Nanobody design against a Chloroflexota response regulator

The target is a response regulator from a Chloroflexota bacterium: METSAQARKVVLVVEDDEAIGQLIADAISDEPGYCAIHVAAPAAAIEATKHVTPDVMVVDVRLPGMSGFELYDRLKRDPRTSKVPVLFETASGAEALSEFRRRGIATYIKKPFDLNVVVAYVKRLASGPSAGSPLASARPRRA

The starting nanobody, numbered sequentially along its chain: QVQLQESGGGLVQPGGSLRLSCAASGTTVSIRILGWYRQAPGKERELVASIGIRGGTQYAESVEGRFTISRDNVKNTLYLQMNSLKPEDTAMYYCRDYRTNSWGQGTQVTVSS

Predicted starting complex, target first:
Amino acid sequence: METSAQARKVVLVVEDDEAIGQLIADAISDEPGYCAIHVAAPAAAIEATKHVTPDVMVVDVRLPGMSGFELYDRLKRDPRTSKVPVLFETASGAEALSEFRRRGIATYIKKPFDLNVVVAYVKRLASGPSAGSPLASARPRRA
Amino acid sequence: QVQLQESGGGLVQPGGSLRLSCAASGTTVSIRILGWYRQAPGKERELVASIGIRGGTQYAESVEGRFTISRDNVKNTLYLQMNSLKPEDTAMYYCRDYRTNSWGQGTQVTVSS
Repeated sequence: METSAQARKVVLVVEDDEAIGQLIADAISDEPGYCAIHVAAPAAAIEATKHVTPDVMVVDVRLPGMSGFELYDRLKRDPRTSKVPVLFETASGAEALSEFRRRGIATYIKKPFDLNVVVAYVKRLASGPSAGSPLASARPRRA
Repeated sequence: QVQLQESGGGLVQPGGSLRLSCAASGTTVSIRILGWYRQAPGKERELVASIGIRGGTQYAESVEGRFTISRDNVKNTLYLQMNSLKPEDTAMYYCRDYRTNSWGQGTQVTVSS
């Protein structure tokens, strides 16, 4: 029984550009009730989800080794993460839009982005119809 | 109470340089996420650059490589160094504190021969 912030939402930011990733993580962590973890590679994102189920993920479409779409598909196949909402960030490109449409993804932002818009999307995703399962968050005050 | 005041705008020829300053009071720039925005006549305000607490930055594509956002923690001031200025950079420039959504009054930059 330690902190009054036990209901904090955890956001996992997957972005290979260190400057942009830190900026997004700073903006999210500056929001009361939120904390962000930034990882620079899809493998690190998968590893992080073995230890915590994030309430929201922010995922760059273009990542080294594995696209943000492939990462999304892998997370959807794992019951621990299949319901975690994802906000995509994209530089542009008609092919990204096709992939969004094919998967029924409506939640994405184009770079460069207003950080308040990023935070607003994250908050909306965390508060949506099935905002973060109580079991997935494992917060003492919710239990 | 966060208050922001921009300065350093002016009239400059294409290819010239300016450095905008944003003096902050009621806060310390080193612990804030800050940004520069601009608004040209008849257009919506648009992001120019942002800087995070740990120094991470983001730039609009139209200014990347020409503009640099920075801060001086001793002077408690945010800067925008603008090089290779173009007529399309003509706008009112505003600084912003993201946490409080506070804005300055703006400083005019006009790039014209």

All structures and outcomes here reflect how a predictive model sees the interface, and none comes from an experiment.

Q: The binder's Gly56, in CDR2, grazes the target's Ala19, Gln22 and Leu23. How does Gly56Ala fare?

A: The candidate is far inferior to the start by the score and is dropped. It has no reliable predicted placement, perhaps because even a methyl group crowds the target helix in this setting.

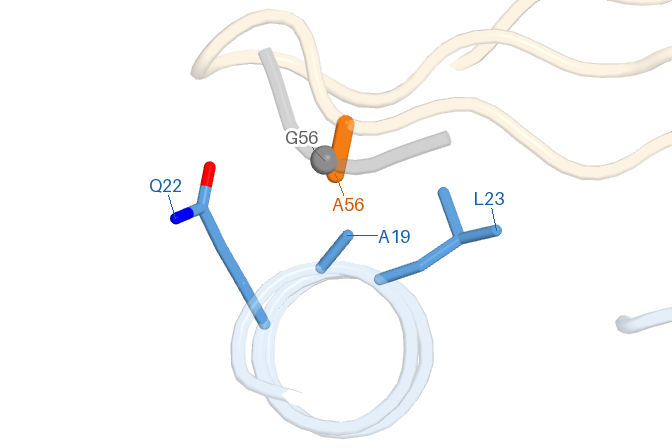
Gly56Ala, with the old residue in gray, the new in orange and the target's Ala19, Gln22 and Leu23 in blue. In every panel, a dashed line is a polar contact in that particular model; the discussion ignores those that don't recur across predictions.

Q: Tyr59, in CDR2, lightly touches the target's Pro112. What does Tyr59Pro do?

A: By the score it is far inferior to the start, and its placement is uncertain. Proline restricts the backbone and may distort the stretch holding the binder's Gln58.

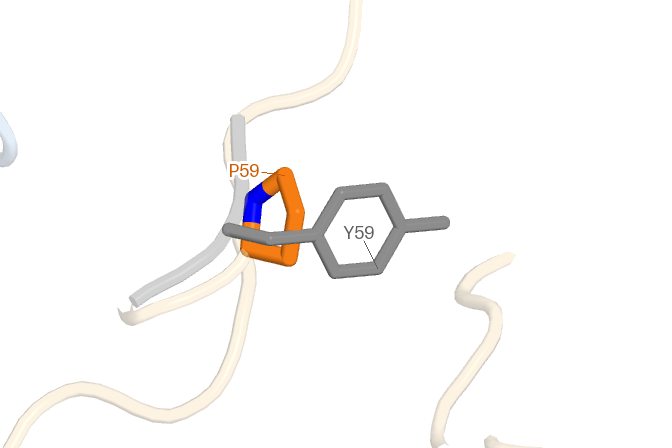
Tyr59Pro, with no target residue close enough to draw.

Q: In CDR2, Ile53 makes a backbone hydrogen bond to target Asp26, Gly56 grazes the helix, and Gln58 rests on target Leu23, Pro112 and Phe113, hydrogen bonding to the Phe113 backbone. Asn101, in CDR3, brushes target Asn116. What follows from Ile53Arg, Gly56Ala, Gln58Met and Asn101Tyr?

A: The candidate is about level with the start, which stays. Arg53 forms salt bridges with target Asp26 and Asp30, and Ala56 packs against Ala19 and Gln22. Met58 meets target Ile20, Leu23 and Phe113 without the hydrogen bond, while Tyr101 has no steady partner. Alanine at 56 is thus tolerated here, possibly because other changes compensate.

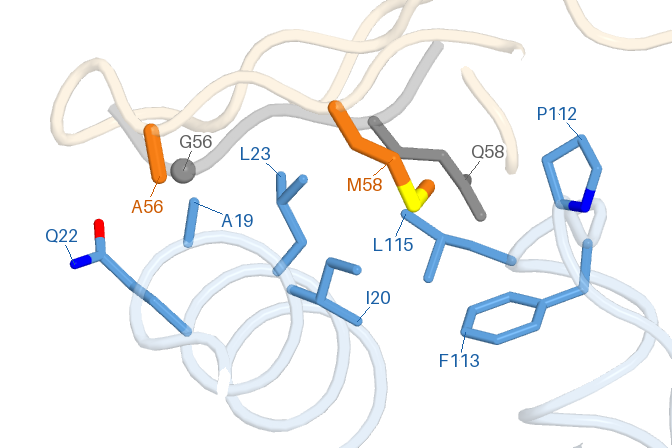
Gln58Met and Gly56Ala beside target Ala19, Ile20, Gln22, Leu23 and Phe113.

Q: The binder's Ile53 offers only its backbone hydrogen bond to target Asp26. How does Ile53Phe compare?

A: It is superior by the score and becomes the best design so far. Phe53 keeps the bond and lies against target Asp26 and Asp30, so its ring probably helps by covering more of the helix.

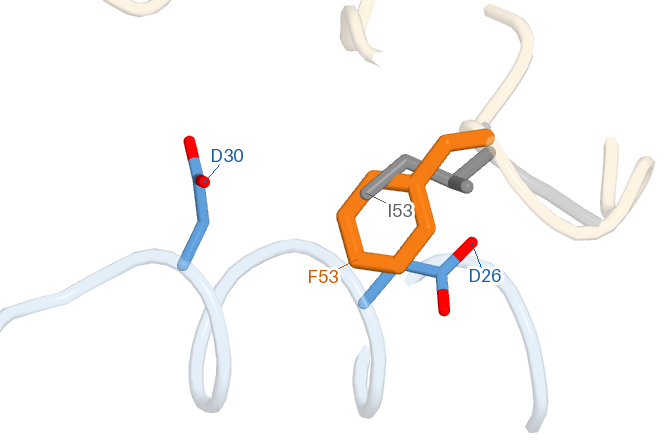
Ile53Phe beside target Asp26 and Asp30.

Q: Ile33, in CDR1, sits by target Asp26, Ala27 and Asp30, and Tyr98, in CDR3, rests on target Leu115. In CDR2, Gly52 skims target Leu23 and Asp26, and Tyr59 skims Pro112. What comes of Ile33Leu, Gly52Val, Tyr59Asp and Tyr98Phe?

A: The result is far inferior by the score, with no dependable complex to inspect. Valine may crowd position 52, but no single change can be blamed.

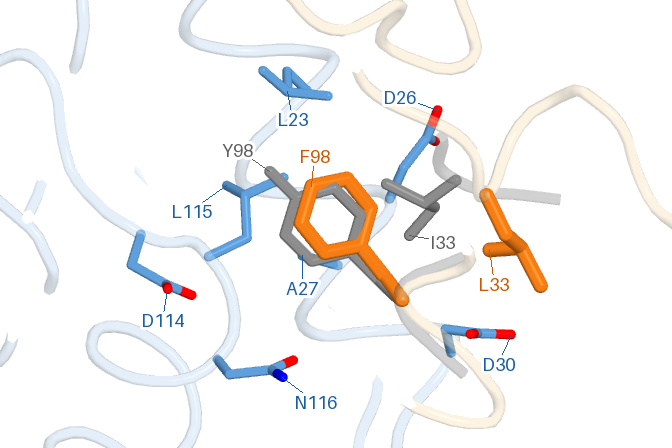
Ile33Leu and Tyr98Phe, overlaid on the earlier pose, near target Ala27, Asp30 and Leu115.

Q: In CDR2, Arg54 touches target Gln22 and forms a salt bridge and backbone hydrogen bond with Asp26, which Gly55 just reaches. In CDR3, Arg99 has a salt bridge and hydrogen bond to target Asp30, and Asn101 has no steady contact. How do Arg54His, Gly55Asn, Arg99Lys and Asn101Tyr fare?

A: Superior by the score, this candidate carries all four changes forward. His54 trades the salt bridge for hydrogen bonds to target Gln22 and Asp26, Lys99 still pairs with Asp30, and Asn55 and Tyr101 make no lasting contact. The binder's Tyr98 gains a hydrogen bond to target Asp30, while Ile33 loses touch with Asp30 and Arg96 loses its salt bridge to target Asp114. Histidine's compact polar ring may suit the helix, though its share is not isolated.

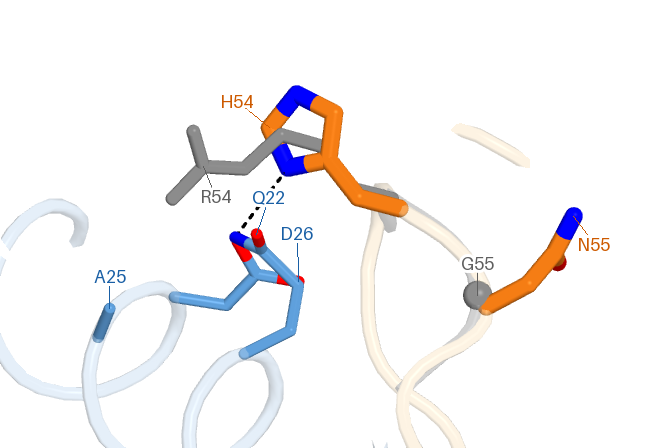
Arg54His and Gly55Asn beside target Gln22, Ala25 and Asp26.

Q: The binder's Ile33 contacts target Asp26 and Ala27, its Gly52 and Gly56 skim the same helix, and its Lys99 pairs with Asp30. What do Ile33Val, Gly52Asp, Gly56Asp and Lys99Arg do?

A: They leave the candidate far inferior by the score and without a trustworthy pose. The new aspartates may be crowded, or repelled by this acidic helix.

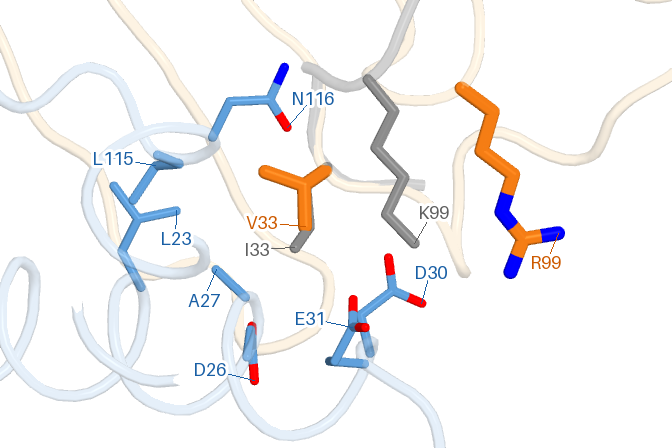
Lys99Arg and Ile33Val, overlaid on the earlier pose, near target Asp26, Ala27 and Asp30.

Q: The binder's Phe53 covers target Asp26 and Asp30, and its His54 hydrogen bonds to Gln22 and Asp26. What happens when Phe53Ile and His54Arg restore the starting residues?

A: The pair is inferior by the score and is not kept. Ile53 retains only the backbone bond, while Arg54 regains the salt bridge to target Asp26 but loses Gln22. Reduced packing at position 53 probably contributes, given the result of Ile53Phe alone.

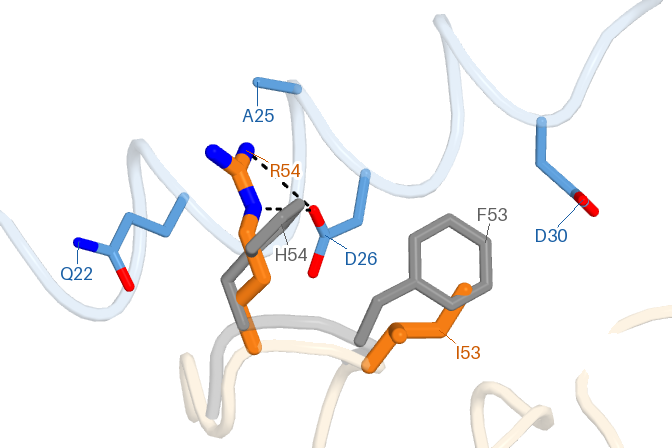
His54Arg and Phe53Ile beside target Gln22, Asp26 and Asp30.

Q: The binder's His54 bonds to target Gln22 and Asp26, and its Gly56 lies by Ala19, Gln22 and Leu23. How about His54Asn with Gly56Val?

A: By the score, this is far inferior to the best design so far. No reliable contacts emerge, though branched valine may fit poorly so near the helix.

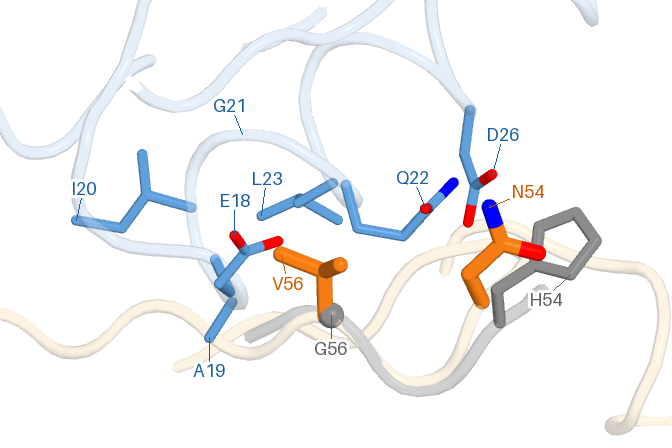
His54Asn and Gly56Val, overlaid on the earlier pose, near target Ala19, Gln22 and Asp26.

Q: The binder's Tyr98 hydrogen bonds to target Asp30 and leans on Leu115 and Asn116. What is the effect of Tyr98Lys?

A: This one change makes the design far inferior by the score, and its placement becomes uncertain. Flexible lysine probably cannot replace a ring that spans two target helices, even with an acid nearby.

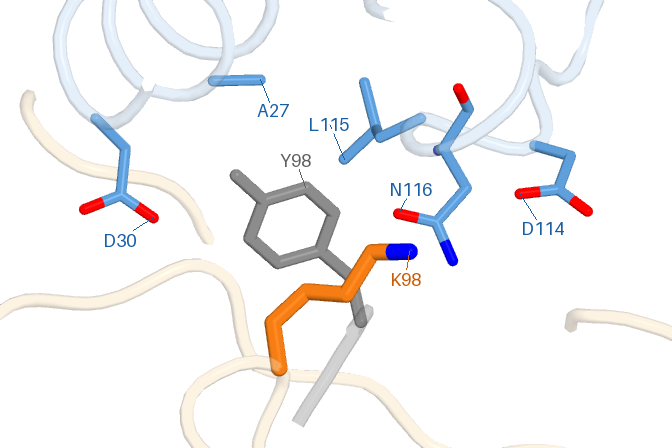
Tyr98Lys, overlaid on the earlier pose, near target Asp30, Leu115 and Asn116.

Q: The binder's Phe53 lies on target Asp26 and Asp30, and its Gly56 grazes Ala19, Gln22 and Leu23. How do Phe53His and Gly56Met compare?

A: Together they are far inferior by the score, giving no convincing pose. The more polar ring, methionine's bulk or both could be responsible.

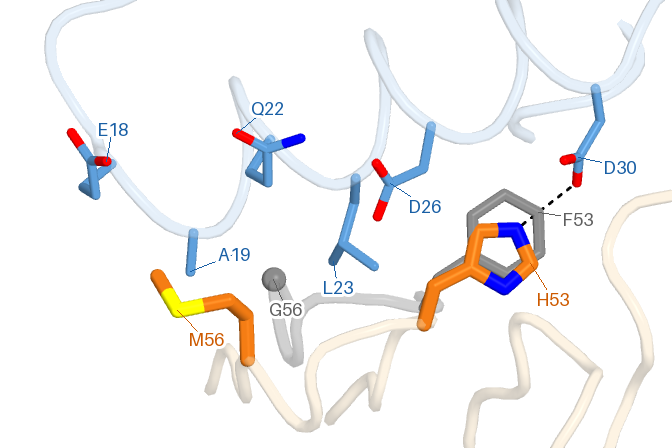
Phe53His and Gly56Met beside target Ala19, Gln22, Asp26 and Asp30.

Q: The binder's Phe53, His54 and Lys99 engage the target helix from Gln22 to Asp30, and its Gln58 bonds to the target's Phe113 backbone. What follows from Phe53Tyr, His54Tyr, Gln58Ile and Lys99His?

A: The candidate proves far inferior by the score and cannot be placed reliably. Isoleucine's side chain cannot hydrogen bond and histidine is mostly uncharged, so two polar links may be lost.

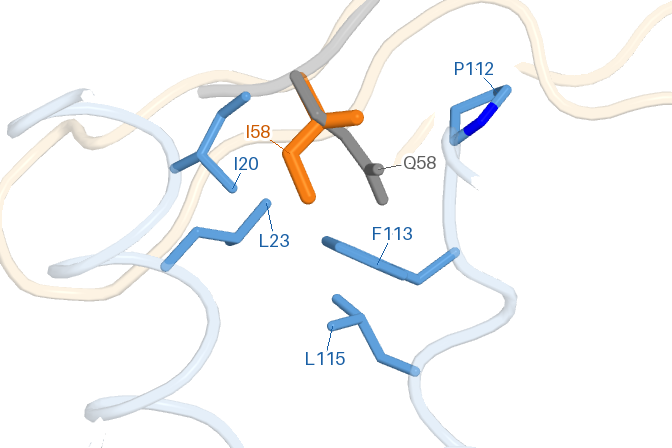
Gln58Ile, overlaid on the earlier pose, near target Leu23, Pro112 and Phe113.

Q: The binder's Gly52 and Gly56 skim target Leu23, its Gln58 meets Leu23, Pro112 and Phe113, and its Tyr98 reaches Asp30, Leu115 and Asn116. What do Gly52Arg, Gly56Trp, Gln58Tyr and Tyr98His yield?

A: They yield a design far inferior by the score, with an uncertain interface. Large side chains in place of both glycines plausibly hold CDR2 off the helix.

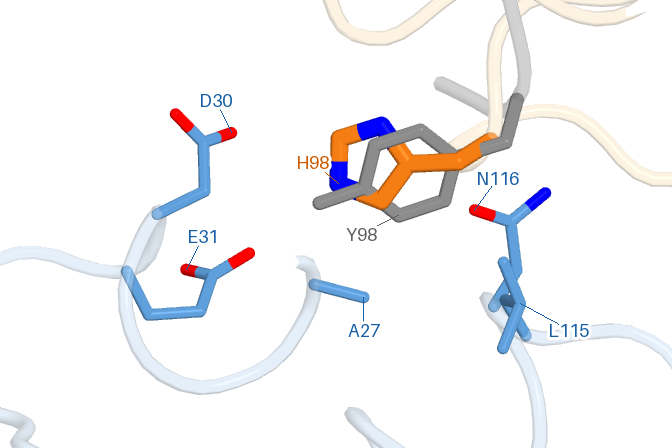
Tyr98His beside target Ala27, Asp30, Leu115 and Asn116.

Q: Ile51 and Gly56, in CDR2, both brush target Leu23, and Gly56 also nears Ala19 and Gln22. How does Ile51Phe with Gly56Asp fare?

A: It is far inferior by the score, and no dependable pose shows why. Phenylalanine might disturb the nanobody's own packing, or aspartate might fit badly against the helix.

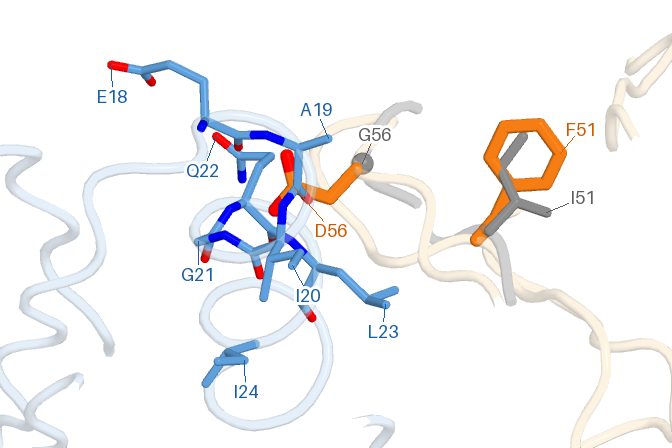
Gly56Asp and Ile51Phe, overlaid on the earlier pose, near target Ala19, Gln22 and Leu23.

Q: In CDR1, Ile31 has no steady contact, and Ile33 rests on target Asp26 and Ala27. What comes of Ile31Asn and Ile33Leu?

A: The candidate is superior by the score, and both changes are kept. Leu33 additionally reaches target Leu115, while Asn31 has no steady partner. The binder's Tyr37 and Arg96 gain hydrogen bonds to target Asp114 and Asn116 respectively, its Leu47 meets Phe113, and its Tyr98 loses the bond to Asp30. Leucine may seat the binder better across both helices, although neither change is tested alone.

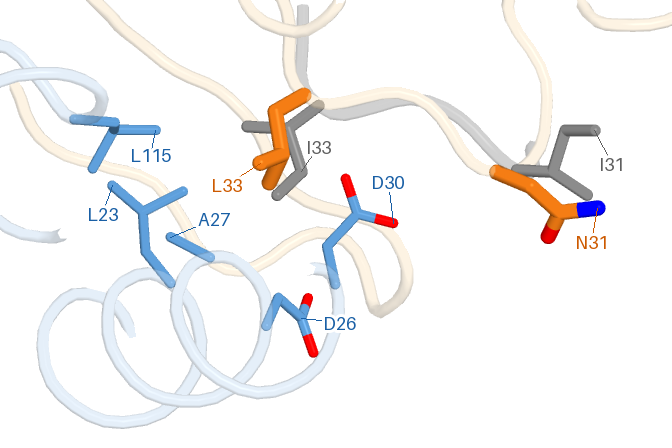
Ile33Leu and Ile31Asn with target Asp26, Ala27 and Leu115.

Q: The binder's Gly56 grazes target Ala19, Gln22 and Leu23, and its Arg96 hydrogen bonds to Asn116. What do Gly56Glu and Arg96Ile do?

A: Far inferior by the score, this candidate has no reliable placement. Crowding at 56 and loss of the bond at 96 are both possible causes.

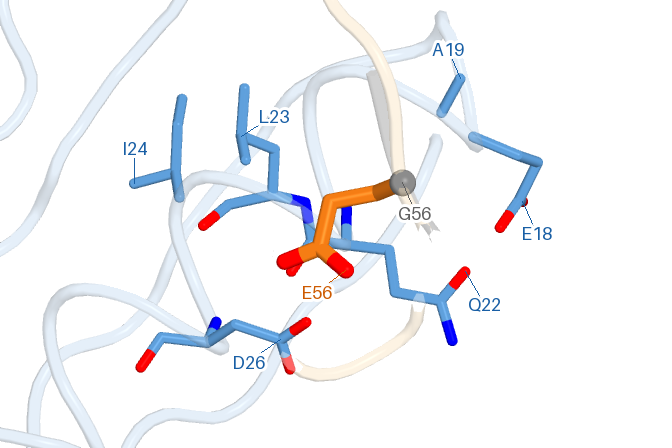
Gly56Glu, overlaid on the earlier pose, near target Glu18, Ala19, Gln22 and Leu23.

The overall best design carries Ile31Asn, Ile33Leu, Ile53Phe, Arg54His, Gly55Asn, Arg99Lys and Asn101Tyr. It is far superior to the start by the score, and its interface is predicted with confidence.

Its sequence: QVQLQESGGGLVQPGGSLRLSCAASGTTVSNRLLGWYRQAPGKERELVASIGFHNGTQYAESVEGRFTISRDNVKNTLYLQMNSLKPEDTAMYYCRDYKTYSWGQGTQVTVSS

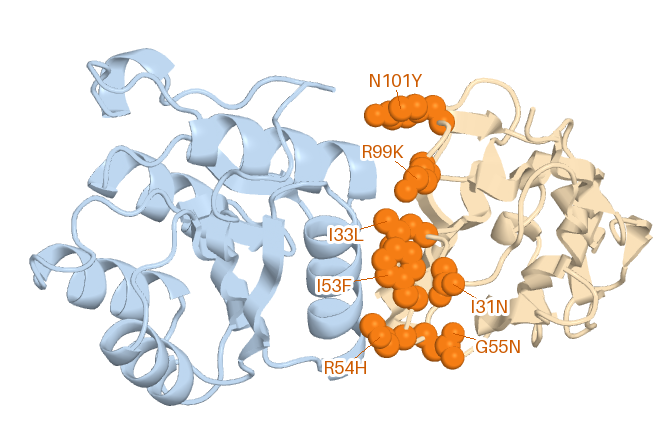
The final complex, with the target pale blue, the binder pale orange and side chains that differ from the start as orange spheres.

Along the target helix from Ala19 to Asp30, the predictions favor a binder with phenylalanine at 53 covering Asp26 and Asp30, the only gain traced to a single change. In combination, they favor hydrogen-bonding histidine at 54, positive lysine at 99 facing target Asp30, and leucine at 33 reaching across to target Leu115. For the target's Pro112 to Asn116, they favor glutamine at 58 bonding to the backbone and tyrosine at 98 lying on Leu115, supported by hydrogen bonds from the binder's Tyr37 and Arg96 and packing from its Leu47 and Tyr101.

The predictions disfavor proline at binder position 59 and lysine at 98. They also favor keeping glycine at 52 and 56, although most of that evidence comes from combined changes, and alanine at 56 is tolerated in one combination.